A lone tryptophan, set in a helix, marks the binding site on ABC-three component system middle component 6, a protein from Pseudomonadaceae. The site also takes in a second helix, the polar loop that follows it, and the protein's C-terminal end. The binder is an antibody Fv, numbered sequentially along each chain. All structures and outcomes here are computed, not measured.

Target: MSMLTLDSDPVLNPVNIGAELISFMLSKESNRFQLDDLYRFVQGRFSVSYDVFAYTMDWLYLIGAVDMDERGVVQYAP

Starting antibody: VH: EVQLVQSGAEVKKPGESLKISCKGSGYDFTKSLIGWVRQMPGKGLEWMGLIILVIDGIEYSPSFQGQVTISADKSITTAYLQWSSLKASDTAMYYCARIGKDGGLSVRSWGQGTLVTVSS VL: DIVMTQTPLSSPVTLGQPASISCRSSQSLTDSDGYVYLSWLQQRPGQPPRLLIYEGSNRVSGVPDRFSGSGAGTDFTLKISRVEAEDVGVYYCMQNVLTKITFGGGTKVEIK

The predicted pose of the binder on its target:
């Protein structure tokens, strides 16, 4: 199941995976996360491929929900 | 100081609609999540769902999917819980709770509760 | 959903004596990095719940040190070393592995 399907599959969408990532980041004391650590979190719960995870992170970055630097460090930053 | 202030108690009849509110202050409303919890008289806590304001995302507990509507108005920093047609079994205390980045704690602030009584 | 089972249902305790509350989850609440997705809430009579313990064992600022949380995996314990009158209320464990939060059934602590 891919959240990349624009208009045909309501079961998974960017909101579900993004929601869990945001909730995870908010549950931790730190606001600095390695990209791989975020992937491991959702892979364990959603069975999501790395490509779908990466698309979700790009989407969160584009809407301003996270900041990412060139070293792969992510911050929750709306 | 962070505060969640809920609308007042409601007495309703079965079949009526209702929208209760939870107004947040003292923090950046859009950076947080607002969840809703039901507590039926003499019973424990039940998670209903939440709204994630930064993505306008809404997640419902399966038991409440299709039973209530969670929403928010960012311009007045208020989250809502809404029924289109109340049942007597909706009689309960309803709490809102904030999940936000405050040095790592996930659930730190609770509203005072809104008592909803549904009876003929 | 992750099912949370609390025991006992009621814990009448003599003032000044310890109380112990158990919480068992249907799935592990400990991730591969050791992070624990378990919190404890206190609800005093007539009040909303409040957070006591987060991440399994960390006390919220202002919570007395007589409260302690422990456990990992699927088995967790809240202990009150010396129960005081103000500790009367219902205690809930809560898991937040994902946005689908669930609560234990609650344990009523009361003075006998």
């Amino acid at each position: 199941m891919s959240m990349l399907t624009l208009d045909s599959d309501p079961v998974l969408n960017p909101v579900n995976i993004g929601a869990e990532l945001i909730s995870f980041m908010l549950s931790k004391e730190s606001n600095r996360f390695q990209l791989d650590d975020l992937y491991r979190f959702v892979q364990g719960r959603f069975s999501v491929s790395y490509d779908v995870f990466a698309y979700t992170m790009d989407w969160l970055y584009l809407i301003g929900a996270v900041d990412m630097d060139e070293r792969g460090v992510v911050q929750y930053a709306p | 100081e962070v505060q969640l202030v809920q609308s007042g108690a409601e007495v309703k009849k079965p079949g009526e609609s209702l929208k209760i509110s939870c107004k947040g202050s003292g923090y950046d409303f859009t950076k947080s999540l607002i969840g809703w919890v039901r507590q039926m008289p003499g019973k424990g806590l039940e998670w209903m769902g939440l709204i994630i304001l930064v993505i306008d995302g809404i997640e419902y507990s399966p038991s409440f999917q299709g039973q209530v509507t969670i929403s928010a108005d960012k311009s007045i920093t208020t989250a809502y819980l809404q029924w289109s047609s109340l049942k007597a079994s909706d009689t309960a205390m309803y709490y809102c709770a904030r999940i936000g980045k405050d040095g790592g704690l996930s659930v730190r602030s609770w509203g005072q509760g809104t008592l909803v009584t549904v009876s003929s | 959903d992750i099912v949370m089972t609390q025991t006992p249902l009621s814990s009448p305790v003599t003032l000044g004596q310890p109380a112990s509350i158990s919480c068992r989850s249907s799935q592990s609440l400990t991730d591969s990095d050791g992070y624990v997705y378990l919190s404890w809430l206190q609800q005093r009579p007539g009040q909303p719940p409040r957070l006591l313990i987060y991440e399994g064992s960390n006390r919220v600022s202002g919570v007395p040190d007589r409260f302690s949380g422990s456990g990992a995996g699927t088995d967790f314990t809240l202990k009150i070393s010396r129960v005081e009158a103000e500790d009367v209320g219902v205690y809930y464990c809560m898991q937040n592995v994902l946005t689908k939060i669930t609560f234990g059934g609650g344990t009523k602590v009361e003075i006998k």

At the start, heavy Ile52 and Ile55 in CDR-H2 rest on target Ala19 and Ile22, and heavy Ile55 also reaches that tryptophan, target Trp59. CDR-H3 meets the polar loop, while CDR-L3 lies against target Glu20. Each round compares one mutation with the parent, the best design so far.

Round 1. With heavy Ile52→Leu, predicted binding comes out weaker than the parent's. Isoleucine lies against target Ala19 and Ile22, whereas the leucine variant cannot be placed reliably. The two side chains are equal in size, which suggests that their branching matters.

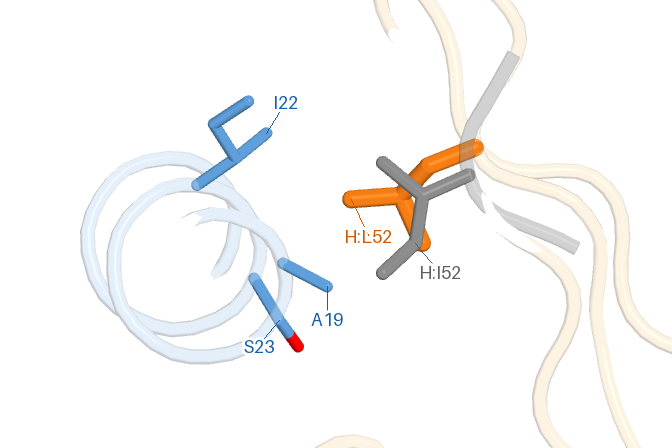
Heavy Ile52→Leu, with the old side chain in gray, the new in orange, and target Ala19, Ile22 and Ser23 in blue. Dashes in these pictures mark polar contacts in a single prediction; the text counts only contacts that most of the models share.

Round 2. For heavy Gly103→Arg, the computed verdict is an impaired binder. This CDR-H3 glycine only grazes target Glu29. Arginine could in principle pair with that acid, but no dependable complex emerges, leaving the cause unclear.

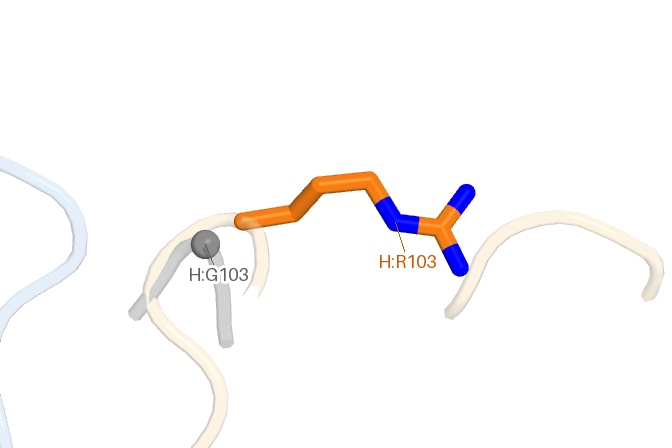
Heavy Gly103→Arg, with no target residue near enough to draw.

Round 3. In the mutant heavy Leu105→Trp, modelled binding is preserved. Leucine skims target Leu26, while tryptophan settles against both Leu26 and Ser27. Light Glu55 also comes near target Glu29, and their repulsion may offset the added packing. The parent stays.

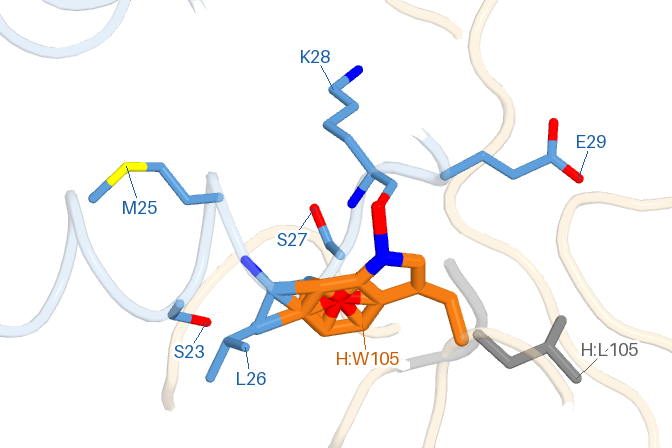
Heavy Leu105→Trp beside target Leu26, Ser27 and Glu29.

Round 4. As a result of heavy Lys101→Tyr, predicted affinity falls. Lysine hydrogen-bonds to the backbone of target Met25, Lys28 and Ser30 and leans on target Leu26 and Asn31. The variant finds no convincing pose, probably because a bulky ring with one hydroxyl cannot replace an ammonium group serving several carbonyls.

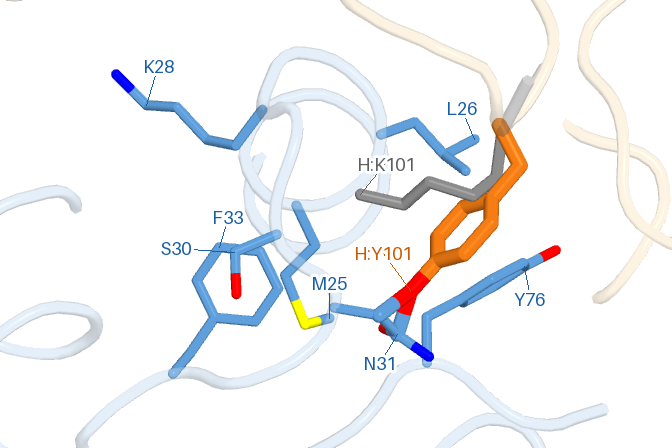
Heavy Lys101→Tyr among target Met25, Leu26, Lys28, Ser30 and Asn31.

Round 5. The heavy Lys31→Val variant is expected to bind less strongly than the parent. This CDR-H1 lysine makes a backbone hydrogen bond to target Tyr76 and rests on target Pro78; with valine, the binding mode becomes uncertain. A short, branched side chain may fit the proline poorly or disturb the backbone.

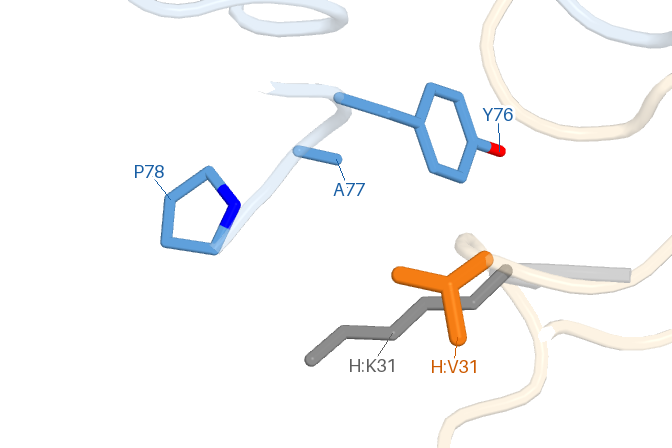
Heavy Lys31→Val near target Tyr76, Ala77 and Pro78.

Round 6. With heavy Ile55→Val, binding is predicted to weaken. Isoleucine spans a hydrophobic patch of target Ala19, Ile22, Trp59 and Ile63. Valine, one carbon shorter, gives no trustworthy complex, perhaps because it cannot reach far enough.

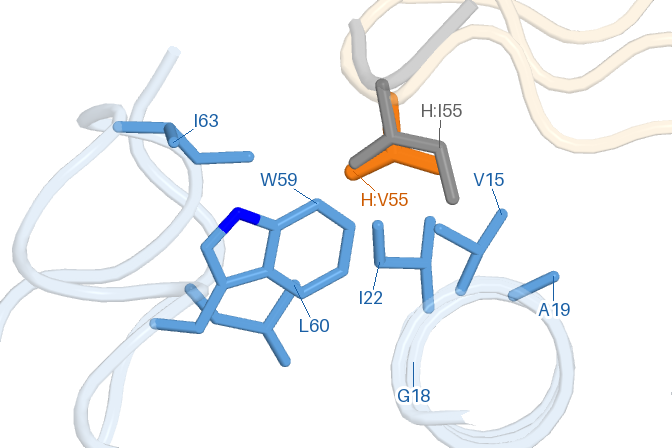
Heavy Ile55→Val facing target Ala19, Ile22, Trp59 and Ile63.

Round 7. For heavy Ile55→Leu, the predicted verdict is an equivalent binder. Leucine keeps target Ala19, Ile22 and Trp59 but loses Ile63, and light Glu55 approaches target Glu29. Taken with valine, this suggests that size matters more here than branching. The parent keeps its isoleucine.

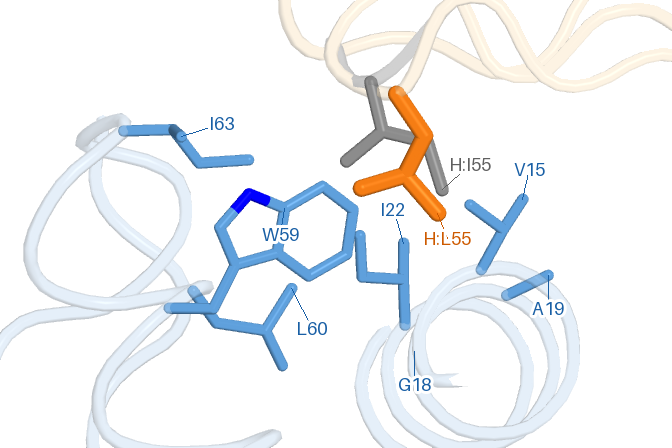
Heavy Ile55→Leu facing target Ala19, Ile22, Trp59 and Ile63.

Round 8. The mutation light Tyr35→Leu leaves computed binding about level and is not kept. Leucine still touches target Lys28 but lacks tyrosine's hydrogen bond to the target Ser27 backbone, and light Thr99 loses some contact with target Glu20. A new salt bridge from light Asp33 to target Lys28 may compensate.

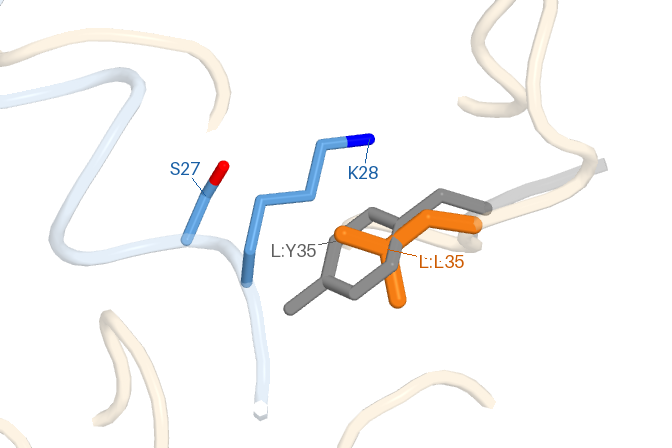
Light Tyr35→Leu near target Ser27 and Lys28, with the parent overlaid on the new pose.

Round 9. As a result of heavy Gly100→Glu, predicted affinity rises, and the variant becomes the parent. Glycine brushes target Leu26, and glutamate makes no lasting target contact, but the pose shifts. Heavy Glu59 gains a hydrogen bond to target Ser23, light Tyr35 meets target Glu29, and light Tyr37 meets target Ser27. Meanwhile, light Leu98 gives up its packing against target Glu20, and light Thr99 its hydrogen bonds to that residue. The benefit therefore seems indirect, arising from how the antibody sits.

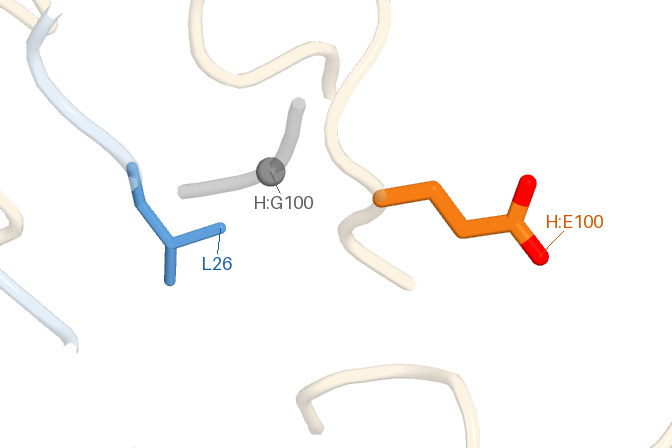
Heavy Gly100→Glu beside target Leu26.

Round 10. The heavy Ile52→Thr variant is modelled as binding less strongly than the new parent. Isoleucine still covers target Ala19 and Ile22, while threonine yields no reliable pose. It keeps the branching but is smaller and polar, probably a poor match for these nonpolar partners.

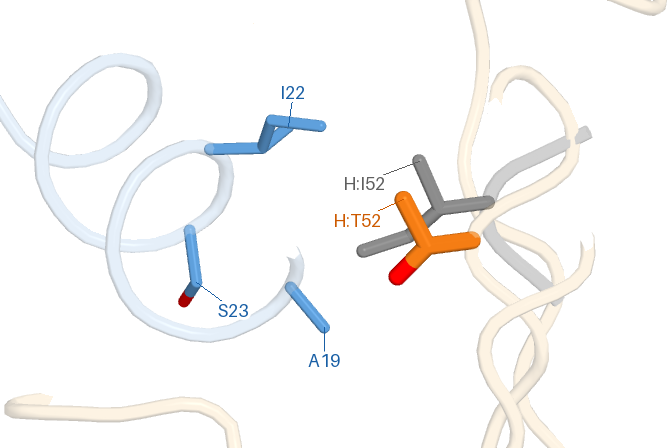
Heavy Ile52→Thr near target Ala19, Ile22 and Ser23.

Round 11. With light Tyr37→His, predicted binding comes out stronger, and the mutation is carried forward. Histidine stays against target Ser27 but drops tyrosine's hydrogen bond to its backbone. Elsewhere, heavy Lys31 trades target Pro78 for Ala77. The smaller ring may fit more easily, though the contacts do not establish why it helps.

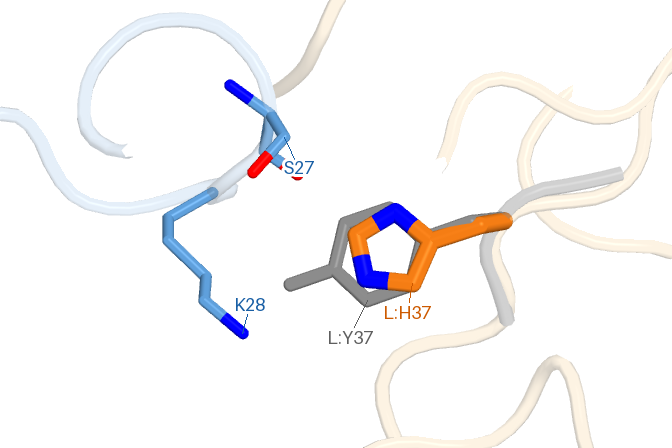
Light Tyr37→His near target Ser27 and Lys28, with the parent overlaid on the new pose.

Round 12. For heavy Gly104→Glu, the computed verdict is weaker binding. Glycine lightly touches target Leu26, Lys28 and Glu29. Glutamate holds none of them steadily, and heavy Leu105 loses its backbone-to-backbone hydrogen bond with target Leu26. The loop may need glycine's flexibility to approach closely.

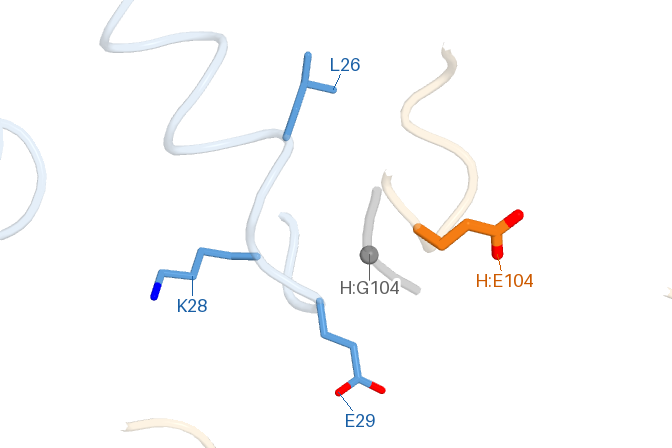
Heavy Gly104→Glu beside target Leu26, Lys28 and Glu29.

Round 13. In the mutant light Thr99→Gly, predicted binding is diminished. Threonine nestles against target Ser23 and hydrogen-bonds to it, whereas glycine only grazes target Ser23 and Ser27. Losing that small polar pairing is the likely cost.

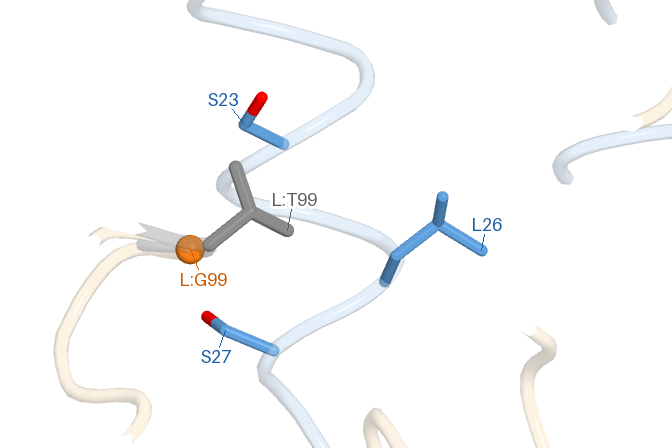
Light Thr99→Gly near target Ser23, Leu26 and Ser27.

Round 14. When heavy Gly103→Arg is made on the current parent, modelled affinity is neither gained nor lost. Glycine skims target Lys28 and Glu29, and arginine merely brushes the latter, so glycine stays. This mutation ranks worse in round 2, showing that an effect can depend on the rest of the sequence.

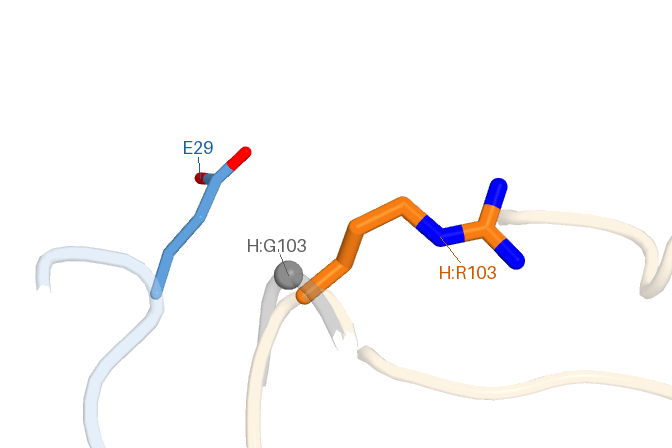
Heavy Gly103→Arg beside target Glu29.

Round 15. The heavy Leu33→Lys variant is predicted to bind far less strongly than the parent. Leucine presses against target Leu26, while the lysine variant has no credible pose. Burying a charge against a hydrophobic side chain is costly, which plausibly explains the large drop.

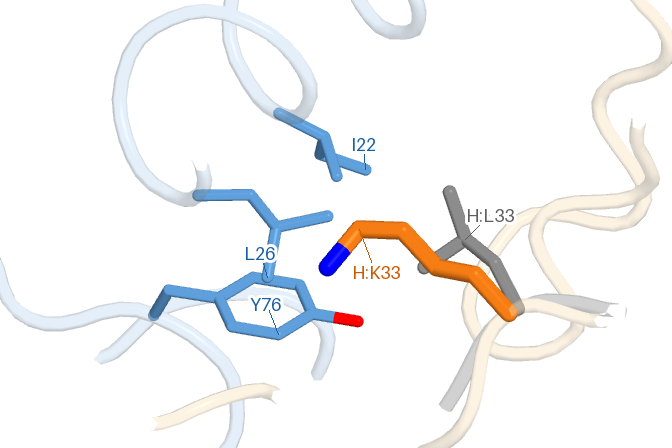
Heavy Leu33→Lys near target Ile22, Leu26 and Tyr76, with the variant overlaid on the parent's pose.

Round 16. With heavy Leu105→Ile, computed binding comes out stronger, giving a new parent. Isoleucine loses leucine's backbone hydrogen bond to target Leu26 but extends the packing to target Ser27. Tryptophan reaches the same pair without benefit on an earlier parent, so packing alone is an incomplete explanation. Here light Glu55 also leaves the vicinity of target Glu29, which may relieve repulsion.

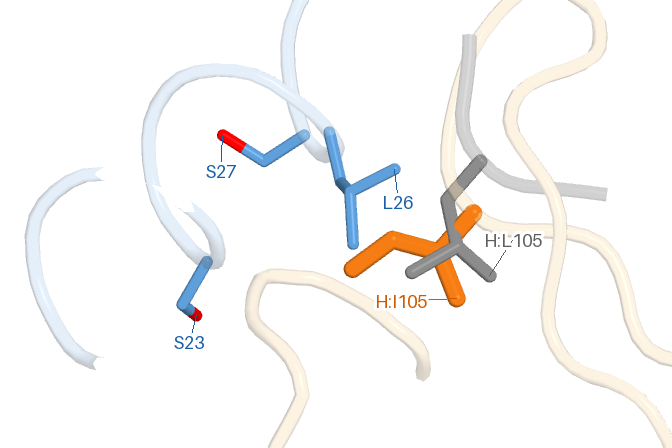
Heavy Leu105→Ile near target Ser23, Leu26 and Ser27.

Round 17. As a result of heavy Ile52→Val, predicted affinity declines. Valine retains contact with target Ala19 and Ile22, but light Thr99 loses its hydrogen bonds to target Ser23, while heavy Glu59 picks up target Ala19 and Glu20. The shorter side chain may seat the helix differently, at the light chain's expense.

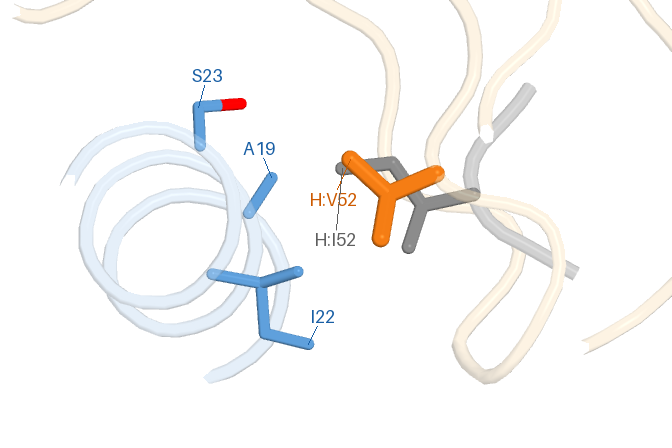
Heavy Ile52→Val near target Ala19, Ile22 and Ser23.

The best design overall is heavy Gly100→Glu + light Tyr37→His + heavy Leu105→Ile. Its predicted binding is far better than the starting antibody's, and its interface is modelled with moderate confidence.

Final antibody: VH: EVQLVQSGAEVKKPGESLKISCKGSGYDFTKSLIGWVRQMPGKGLEWMGLIILVIDGIEYSPSFQGQVTISADKSITTAYLQWSSLKASDTAMYYCARIEKDGGISVRSWGQGTLVTVSS VL: DIVMTQTPLSSPVTLGQPASISCRSSQSLTDSDGYVHLSWLQQRPGQPPRLLIYEGSNRVSGVPDRFSGSGAGTDFTLKISRVEAEDVGVYYCMQNVLTKITFGGGTKVEIK

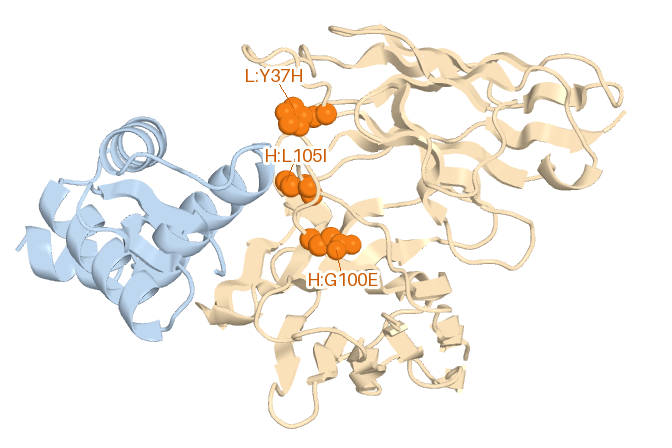
The final complex, with the target in pale blue, the antibody in pale orange, and side chains that differ from the start as orange spheres.

Against this target, the predictions favor closely fitted aliphatic side chains: isoleucine at heavy 52 over target Ala19 and Ile22, isoleucine or leucine at heavy 55 reaching target Trp59, and heavy Leu33 and Ile105 against target Leu26. Around them, they favor heavy Lys101 bonding to the polar loop's backbone, heavy Lys31 at target Tyr76, light Thr99 at target Ser23, and light His37 at target Ser27. Glutamate at heavy 100 and glycine at heavy 104 are also preferred, apparently for their effects on the pose and the loop.

The changes to avoid, by these predictions, are shortening heavy 52 or 55, altering the branching at heavy 52, putting lysine at heavy 33 or glutamate at heavy 104, and giving up heavy Lys31, heavy Lys101 or light Thr99.